Scientist: The target is a bacterial nucleotidyltransferase family protein: MNPDFIKILEILTNHNVKFFVTGGVSAVIQGAPITTFDLDIVHERSEKNLYNLFDALREIGAFYRTRTDIKIFPELSALGGAGHHLLMTKFGPLNVLGSIGNRREFKDFDSETEPIQLEAYSIKVHTLRSLIQVKEEIGAEKDKAVLPILRRTLEESKK

The starting nanobody, numbered sequentially along its chain, is: QWQLVESGGGLVQAGGSLRLSCTASGFTFSSYMFGWYRQTAGNEREWVAFIGNGGNAIYADSVKGRFTISRDNAKNTVYLQMNSLKPEDTAVYYCAAREDGADSSEGYWGQGTPVTVSS

Backbone model:
Amino acid sequence: MNPDFIKILEILTNHNVKFFVTGGVSAVIQGAPITTFDLDIVHERSEKNLYNLFDALREIGAFYRTRTDIKIFPELSALGGAGHHLLMTKFGPLNVLGSIGNRREFKDFDSETEPIQLEAYSIKVHTLRSLIQVKEEIGAEKDKAVLPILRRTLEESKK
Amino acid sequence: QWQLVESGGGLVQAGGSLRLSCTASGFTFSSYMFGWYRQTAGNEREWVAFIGNGGNAIYADSVKGRFTISRDNAKNTVYLQMNSLKPEDTAVYYCAAREDGADSSEGYWGQGTPVTVSS
Repeated sequence: MNPDFIKILEILTNHNVKFFVTGGVSAVIQGAPITTFDLDIVHERSEKNLYNLFDALREIGAFYRTRTDIKIFPELSALGGAGHHLLMTKFGPLNVLGSIGNRREFKDFDSETEPIQLEAYSIKVHTLRSLIQVKEEIGAEKDKAVLPILRRTLEESKK
Repeated sequence: QWQLVESGGGLVQAGGSLRLSCTASGFTFSSYMFGWYRQTAGNEREWVAFIGNGGNAIYADSVKGRFTISRDNAKNTVYLQMNSLKPEDTAVYYCAAREDGADSSEGYWGQGTPVTVSS
């Protein structure tokens, strides 16, 4: 896999960050035959977790990748909000999301994520059923091509 | 509708230079970030460099100081200047594009341009 999202997940886990993987990588983990090259995570927004996340993001050299010729590291206070942080890291693009869909946050996905073993790490992953539902609720034009692939993958999982 | 076309690959001796180009069509180029990846037979694609729509660039450690990514929004083209090439840089090089933003589940890829660095 490229970018090296396994390295990002390893560092987040070693810093005890609470998060779940969503987006294209979550679909690929669950067997979707799609190509993706950034990592999407939804993080828990407790103060303790924000400190852990902040430290992990510094270790991977994260900075905002849009509309600037200077590198700006995400501030602790900004990570506490519902916003989306579009970052570049030394391992590739990482999106850190305070919420997805209709302002649902980490705590709202307890029944819509599952632990998945990736190498030595247990990682919470957005279920394919819930990912499809979120994409359908948003209705983005870009998702039209991928939704049939995701639906087929879900049907083949027999759940 | 969307298309990415790489060019500029070829055979070069170690220590030499090449410039790869990636021309995009069917896009609003300025709202996209771009990357270069490379792949050897039997291996996963390795990230090489990214450039954001604001012009910030980042590089894999294996190429830092030798490669430079740049973009020319007027020509809808992304470049990878590769200097001080080593045999280990031999690969098929791919251009990738993604509209910047969250909730994107898939990007666009070119067909690749082969680069061979002889010792």

Colleague: All the structures and binding outcomes here are predicted, not measured.

Scientist: The first variant combines p.Asn53Trp and p.Ala96Ile. Asn53 in the binder's CDR2 loop grazes target Arg65 and Thr66, while Ala96 in CDR3 rests on target Phe37. Is it at least as good as the start?

Colleague: It is predicted to match it, so the start remains the working design. Trp53 reaches target Arg67 and Ile96 stays against Phe37, but the added bulk brings no evident net benefit.

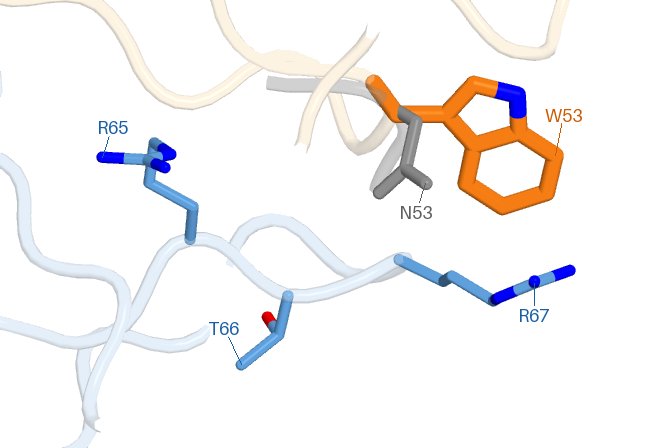
The p.Asn53Trp substitution, with the old side chain in gray, the new in orange, and target Arg65, Thr66 and Arg67 in blue. The close-ups each come from a single predicted structure, whose polar contacts are dashed; the description keeps to bonds found in a majority of the models.

Scientist: In CDR3, Gly101 brushes target Arg65, Leu86 and Asn95, and Ala102 sits against target His84 and Leu97. How does a variant with p.Gly101Ala and p.Ala102Val bind?

Colleague: More weakly than the working design, by prediction. No reliable bound arrangement emerges, so contacts cannot explain why.

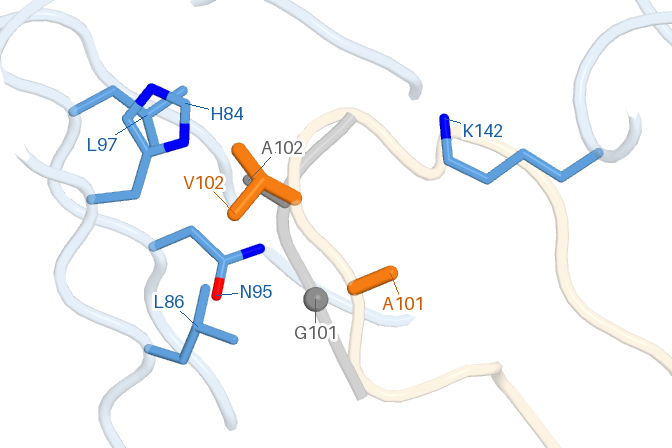
The p.Gly101Ala and p.Ala102Val sites, with target His84, Leu86, Asn95 and Leu97.

Scientist: Ile58 in CDR2 lies against target Phe63, Met88 and Thr89. Would p.Ile58Val be worth keeping?

Colleague: Yes, predicted binding improves, and it joins the working design. Val58 contacts target Met88 and Lys90. Still hydrophobic but one carbon smaller, valine may fit this surface more comfortably.

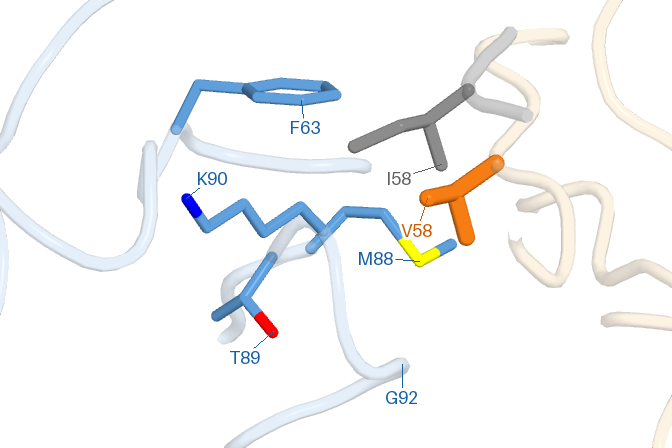
The p.Ile58Val site, with target Phe63, Met88, Thr89 and Lys90.

Scientist: Ser104 in CDR3 hydrogen-bonds to target Asp40 through both backbone and side chain. Is p.Ser104Asp an upgrade?

Colleague: No, it's a predicted downgrade. Asp104 meets target Gly23 and hydrogen-bonds to Gly24's backbone, but puts negative charge beside Asp40. Binder Asp103 also loses its backbone hydrogen bond to Asp40 and its salt bridge to target Lys135. Repulsion probably unsettles the loop.

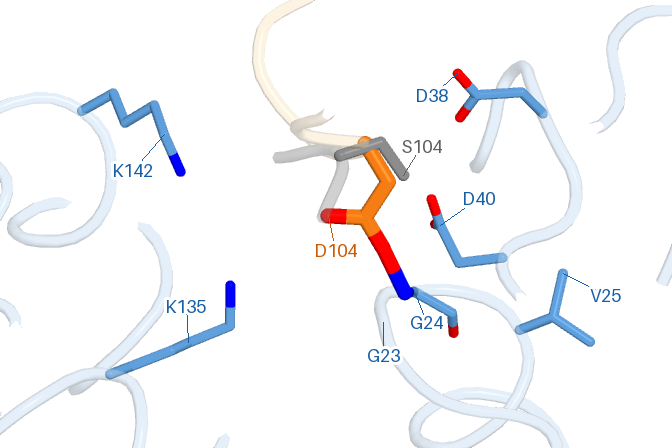
The p.Ser104Asp site, with target Gly23, Gly24, Asp40 and Lys135.

Scientist: Next come p.Asn53Ser and p.Asn56Phe in CDR2, with p.Ser105Ala in CDR3. Asn53 skims target Arg65 and Thr66, Asn56 contacts target Phe63 and hydrogen-bonds to Arg67's backbone, and Ser105 grazes target Asp143. Which way does binding move?

Colleague: Upward in the prediction, and all three carry forward. Phe56 spreads across target Phe63 and the loop from Arg67 to Lys71, while Ser53 and Ala105 make only glancing contacts. The aromatic ring's broad packing is a plausible cause, though this variant cannot separate the three.

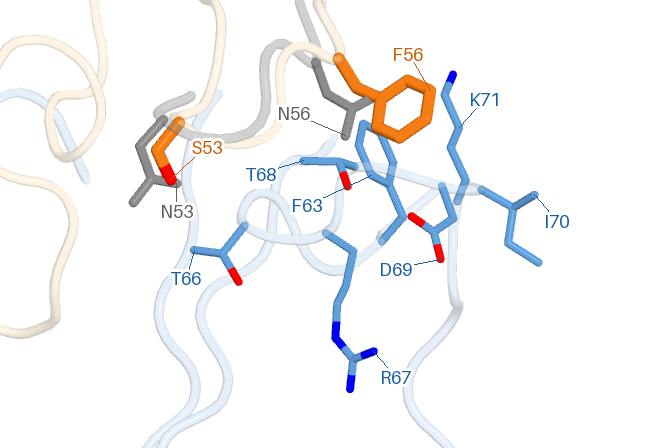
The p.Asn56Phe and p.Asn53Ser sites, with target Phe63 and Thr66 through Lys71.

Scientist: Arg98 in CDR3 leans on target Phe37 and forms a salt bridge with Asp38, close to the target's positive Arg65. Does p.Arg98Leu help, hurt or do neither?

Colleague: It hurts predicted binding badly. Leu98 keeps the Phe37 contact but cannot pair with Asp38, and binder Met33, Phe56 and Ala102 each lose some packing. Losing the salt bridge likely outweighs any relief from repulsion.

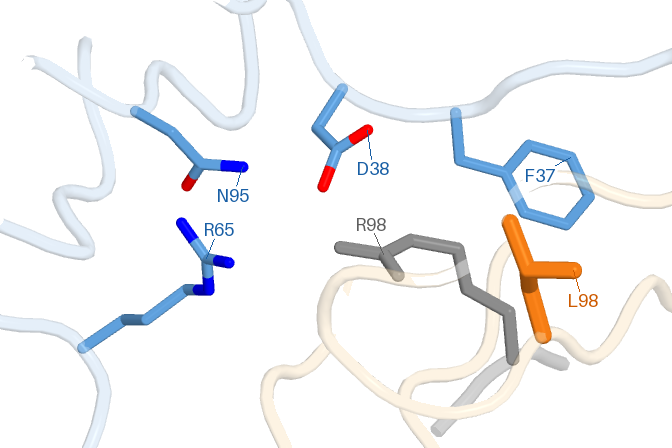
The p.Arg98Leu site, with target Phe37, Asp38 and Arg65.

Scientist: Take that same salt-bridging arginine and make p.Arg98Lys, adding p.Gly107Val in CDR3, where glycine just reaches target Thr35 and Phe37. Does this at least equal the working design?

Colleague: Yes, it is predicted to surpass it, and both are kept. Lys98 holds Phe37 and the Asp38 salt bridge without the close approach to Arg65. Val107 settles onto Phe37, and binder Ala105 gains contact with target Val146. Better charge placement, added hydrophobic packing or both could be responsible.

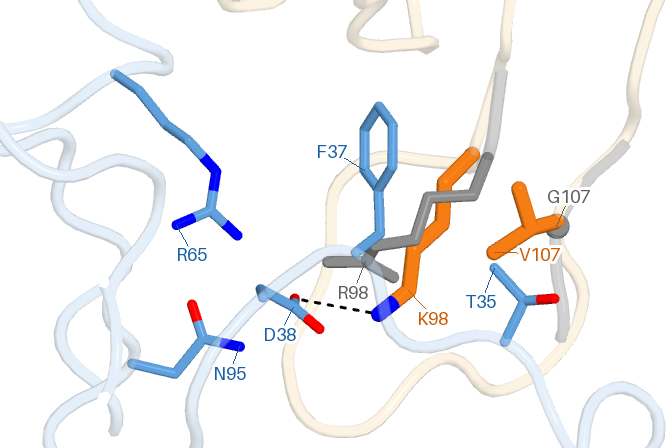
The p.Arg98Lys and p.Gly107Val sites, with target Thr35, Phe37, Asp38 and Arg65.

Scientist: Now consider p.Ala57Thr, p.Asp103Pro and p.Ser104Asp. Ala57 in CDR2 has no consistent target contact. In CDR3, Asp103 makes backbone hydrogen bonds to target Asp40 and Lys142 and a salt bridge to Lys135, while Ser104 now only brushes target Asp38 and Lys142. How does this variant compare?

Colleague: It is predicted to bind far more weakly. Thr57 stays unengaged, Asp104 lies against Lys142, and Pro103 trades those polar bonds for contact with target Leu86. Proline is rigid and has no backbone hydrogen to donate, which may contribute, but no substitution is isolated here.

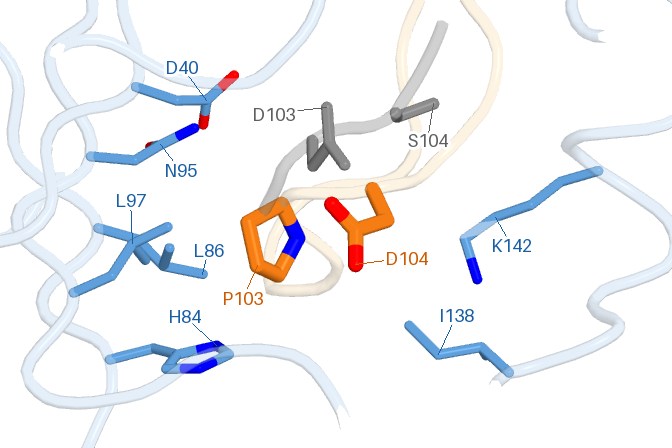
The p.Asp103Pro and p.Ser104Asp sites, with target Asp40, Leu86 and Lys142.

Scientist: Gly54 in CDR2 shares a backbone-to-backbone hydrogen bond with target Arg65. Is p.Gly54Ala worth adopting?

Colleague: No, computed binding declines. Ala54 touches target Thr66 and Arg67, but the hydrogen bond disappears. Glycine probably permits a close approach or backbone shape that a methyl group hinders.

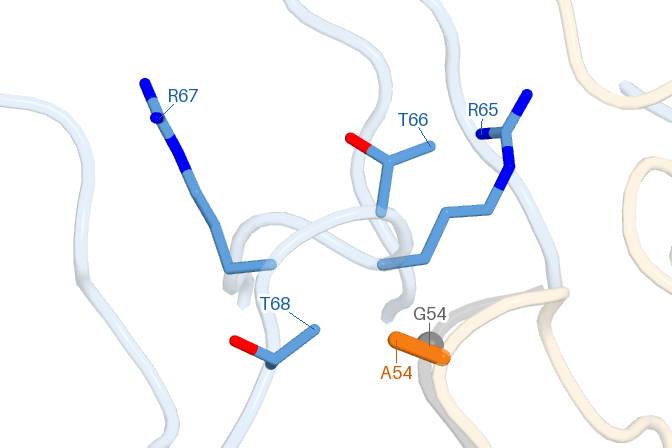
The p.Gly54Ala site, with target Arg65, Thr66 and Arg67.

Scientist: Binder Ser53 grazes target Arg65 and Thr66, Gly101 skims target Asp38, Arg65, Leu86 and Asn95, and Asp103 bonds to target Asp40, Lys135 and Lys142. Is combining p.Ser53Arg, p.Gly101Arg and p.Asp103Ser an upgrade?

Colleague: No, it's a sideways move in the prediction and isn't kept. Arg53 gains a backbone hydrogen bond with Arg65, Arg101 makes only light contacts, and Ser103 retains the backbone bond to Asp40. The Lys135 salt bridge may be dispensable, or gains may offset its loss.

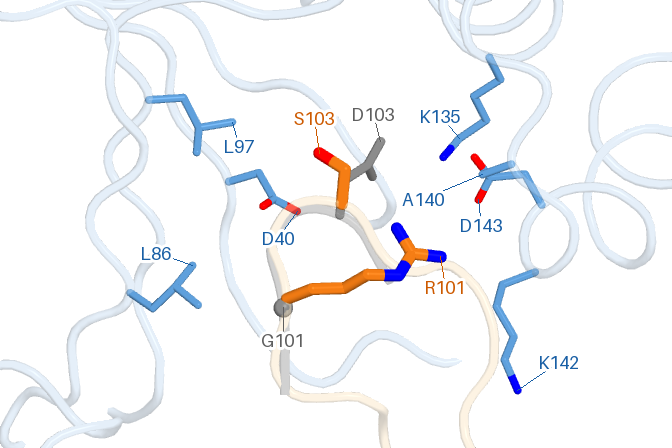
The p.Asp103Ser and p.Gly101Arg sites, with target Asp40, Leu86, Lys135 and Lys142.

Scientist: Binder Val58 now rests on target Phe63 and Met88. In which direction does p.Val58Tyr push binding?

Colleague: Downward, as modelled. Tyr58 contacts target Met88 and Lys90 through Gly92, hydrogen-bonding to that loop's backbone and to Asp4. However, binder framework residue Trp47 loses its hydrogen bond to Asp4 and its contact with Phe91, and binder Phe50 loses Met88. The large ring seems to gain contacts at its neighbors' expense.

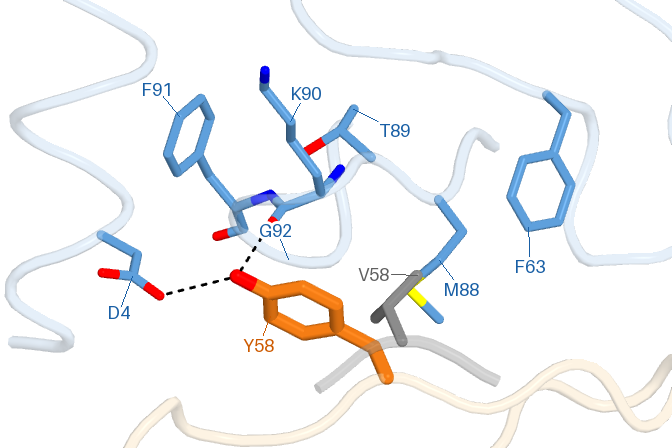
The p.Val58Tyr site, with target Asp4, Met88, Lys90 and Phe91.

Scientist: Gly35 in CDR1 lightly touches target Phe37. In CDR2, Ser53 brushes target Arg65 and Thr66, and Phe56 covers target Phe63 and Thr68 through Lys71. How do you rate p.Gly35Phe, p.Ser53Trp and p.Phe56Tyr together?

Colleague: They hurt predicted binding severely, and the complex is too uncertain to read contacts from. Trp53 is tolerated in an earlier combination, so suspicion leans toward the other two, perhaps crowding by Phe35.

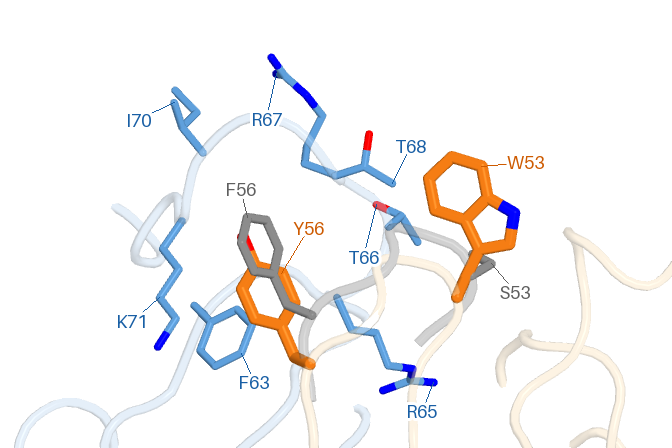
The p.Phe56Tyr and p.Ser53Trp sites, with target Phe63, Arg65, Arg67 and Ile70.

Scientist: Met33 in CDR1 nestles against target Phe37, Asp38, Arg65 and Pro93. I need something at least as good as the working design. Does p.Met33Ile clear that bar?

Colleague: Yes, but it only matches it in the prediction, so methionine stays. Ile33 keeps all those contacts except Asp38, suggesting that a similarly sized hydrophobic residue can do the job.

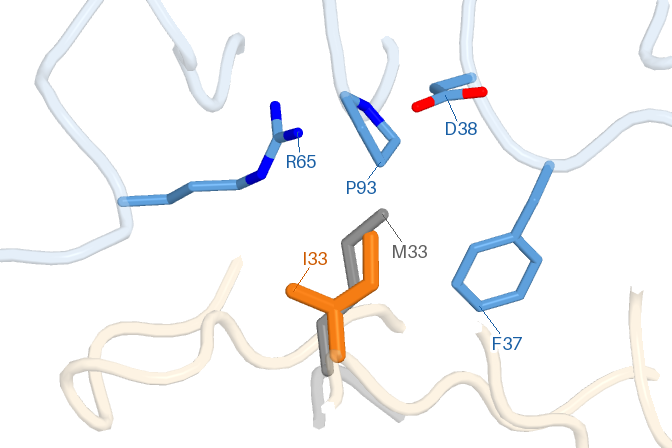
The p.Met33Ile site, with target Phe37, Asp38, Arg65 and Pro93.

Scientist: Binder Val58 sits on target Phe63 and Met88, while Gly101 and Ser104 make glancing contacts around target Asp38. Describe binding with p.Val58Tyr, p.Gly101Asn and p.Ser104Gln.

Colleague: It is expected to be much weaker. Tyr58 again lies along target Met88 through Gly92, and binder Trp47 loses its hold on target Asp4. Asn101 only grazes target Leu86, and Gln104's backbone hydrogen-bonds to target Lys142. Tyrosine alone costs less, so the CDR3 substitutions probably add to the damage, though the contacts don't show clearly how.

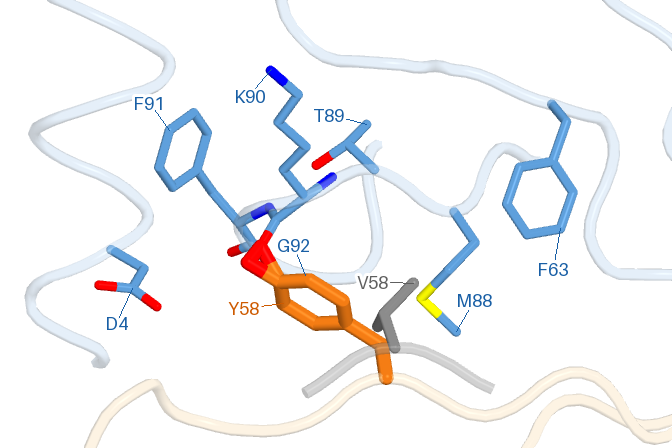
The p.Val58Tyr site in this combination, with target Asp4 and Met88 through Gly92.

Scientist: Return to binder Asp103 and its bonds to target Asp40, Lys135 and Lys142. Would p.Asp103Pro alone be worth keeping?

Colleague: No, predicted binding falls. Pro103 merely skims target Asp38, Asp40 and Asn95, and binder Ala102 loses target His84. Since the Ser103 combination holds level, the backbone hydrogen bond and loop shape may matter more than the charge.

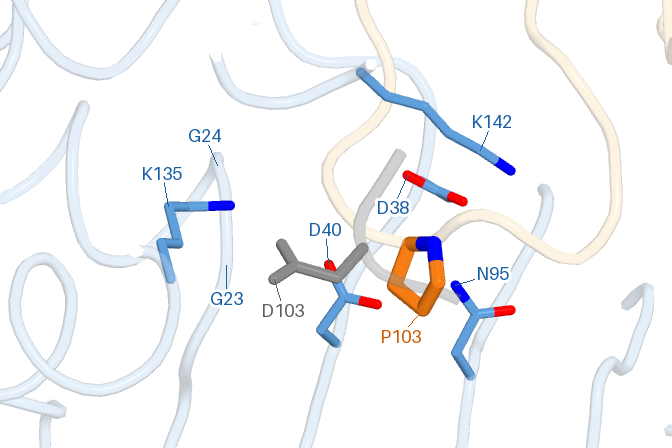
The p.Asp103Pro site, with target Asp38, Asp40, Lys135 and Lys142.

Scientist: Binder Gly54 bonds to target Arg65's backbone, and Ser104 brushes target Asp38 and Lys142. Is pairing p.Gly54Ala with p.Ser104Asp an upgrade?

Colleague: No, it's a computed downgrade. Ala54 again swaps its hydrogen bond for contact with target Thr66 and Arg67. Asp104 forms a salt bridge with target Lys135 but sits near the acidic Asp40 and Asp143, while binder Asp103 loses its bonds to Asp40 and Lys135. The new bridge apparently just replaces an existing one.

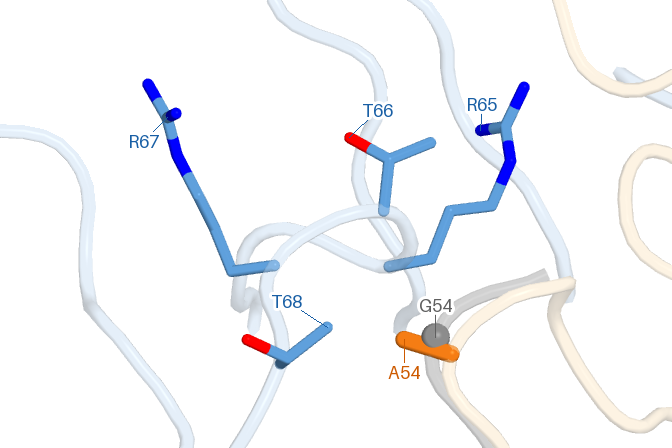
The p.Gly54Ala site in this pairing, with target Arg65 through Thr68.

Scientist: Which design is best overall?

Colleague: The one carrying p.Asn53Ser, p.Asn56Phe, p.Ile58Val, p.Arg98Lys, p.Ser105Ala and p.Gly107Val. It is predicted to bind far better than the start, with moderate confidence in the modelled interface. Its sequence is: QWQLVESGGGLVQAGGSLRLSCTASGFTFSSYMFGWYRQTAGNEREWVAFIGSGGFAVYADSVKGRFTISRDNAKNTVYLQMNSLKPEDTAVYYCAAKEDGADSAEVYWGQGTPVTVSS

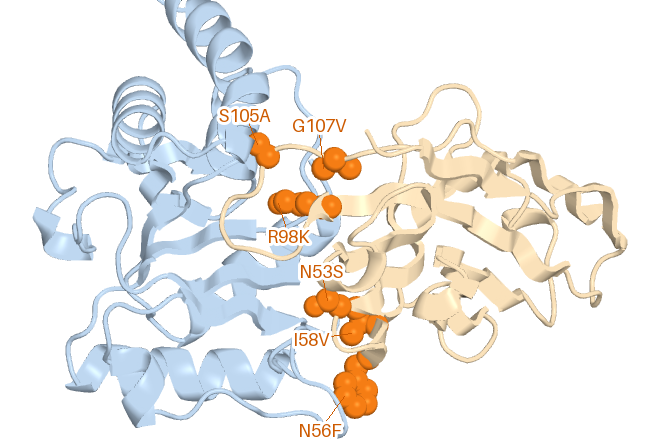
The whole final complex, with the target in pale blue, the binder in pale orange and side chains that differ from the start as orange spheres.

Scientist: So what does this target want from a binder?

Colleague: The predictions favor hydrophobic and aromatic packing around target Phe37, supplied by binder Met33, Tyr37, Phe50 and Val107, with isoleucine also acceptable at 33. Binder position 98 appears to need a positive charge facing target Asp38, and lysine alongside Val107 does best. In CDR2, they favor glycine at 54, a compact valine at 58 against target Met88, and phenylalanine at 56 across target Phe63 and its adjoining loop, although that last gain comes in a combination. In CDR3, the best design pairs Asp100 with target Arg65 and keeps the backbone at 103 bonded to target Asp40.

The predictions disfavor leucine at binder position 98, alanine at 54, proline at 103, aspartate at 104, and enlarging 101 and 102 together. They also disfavor tyrosine at 58, whose new contacts come with losses at binder Trp47 and Phe50.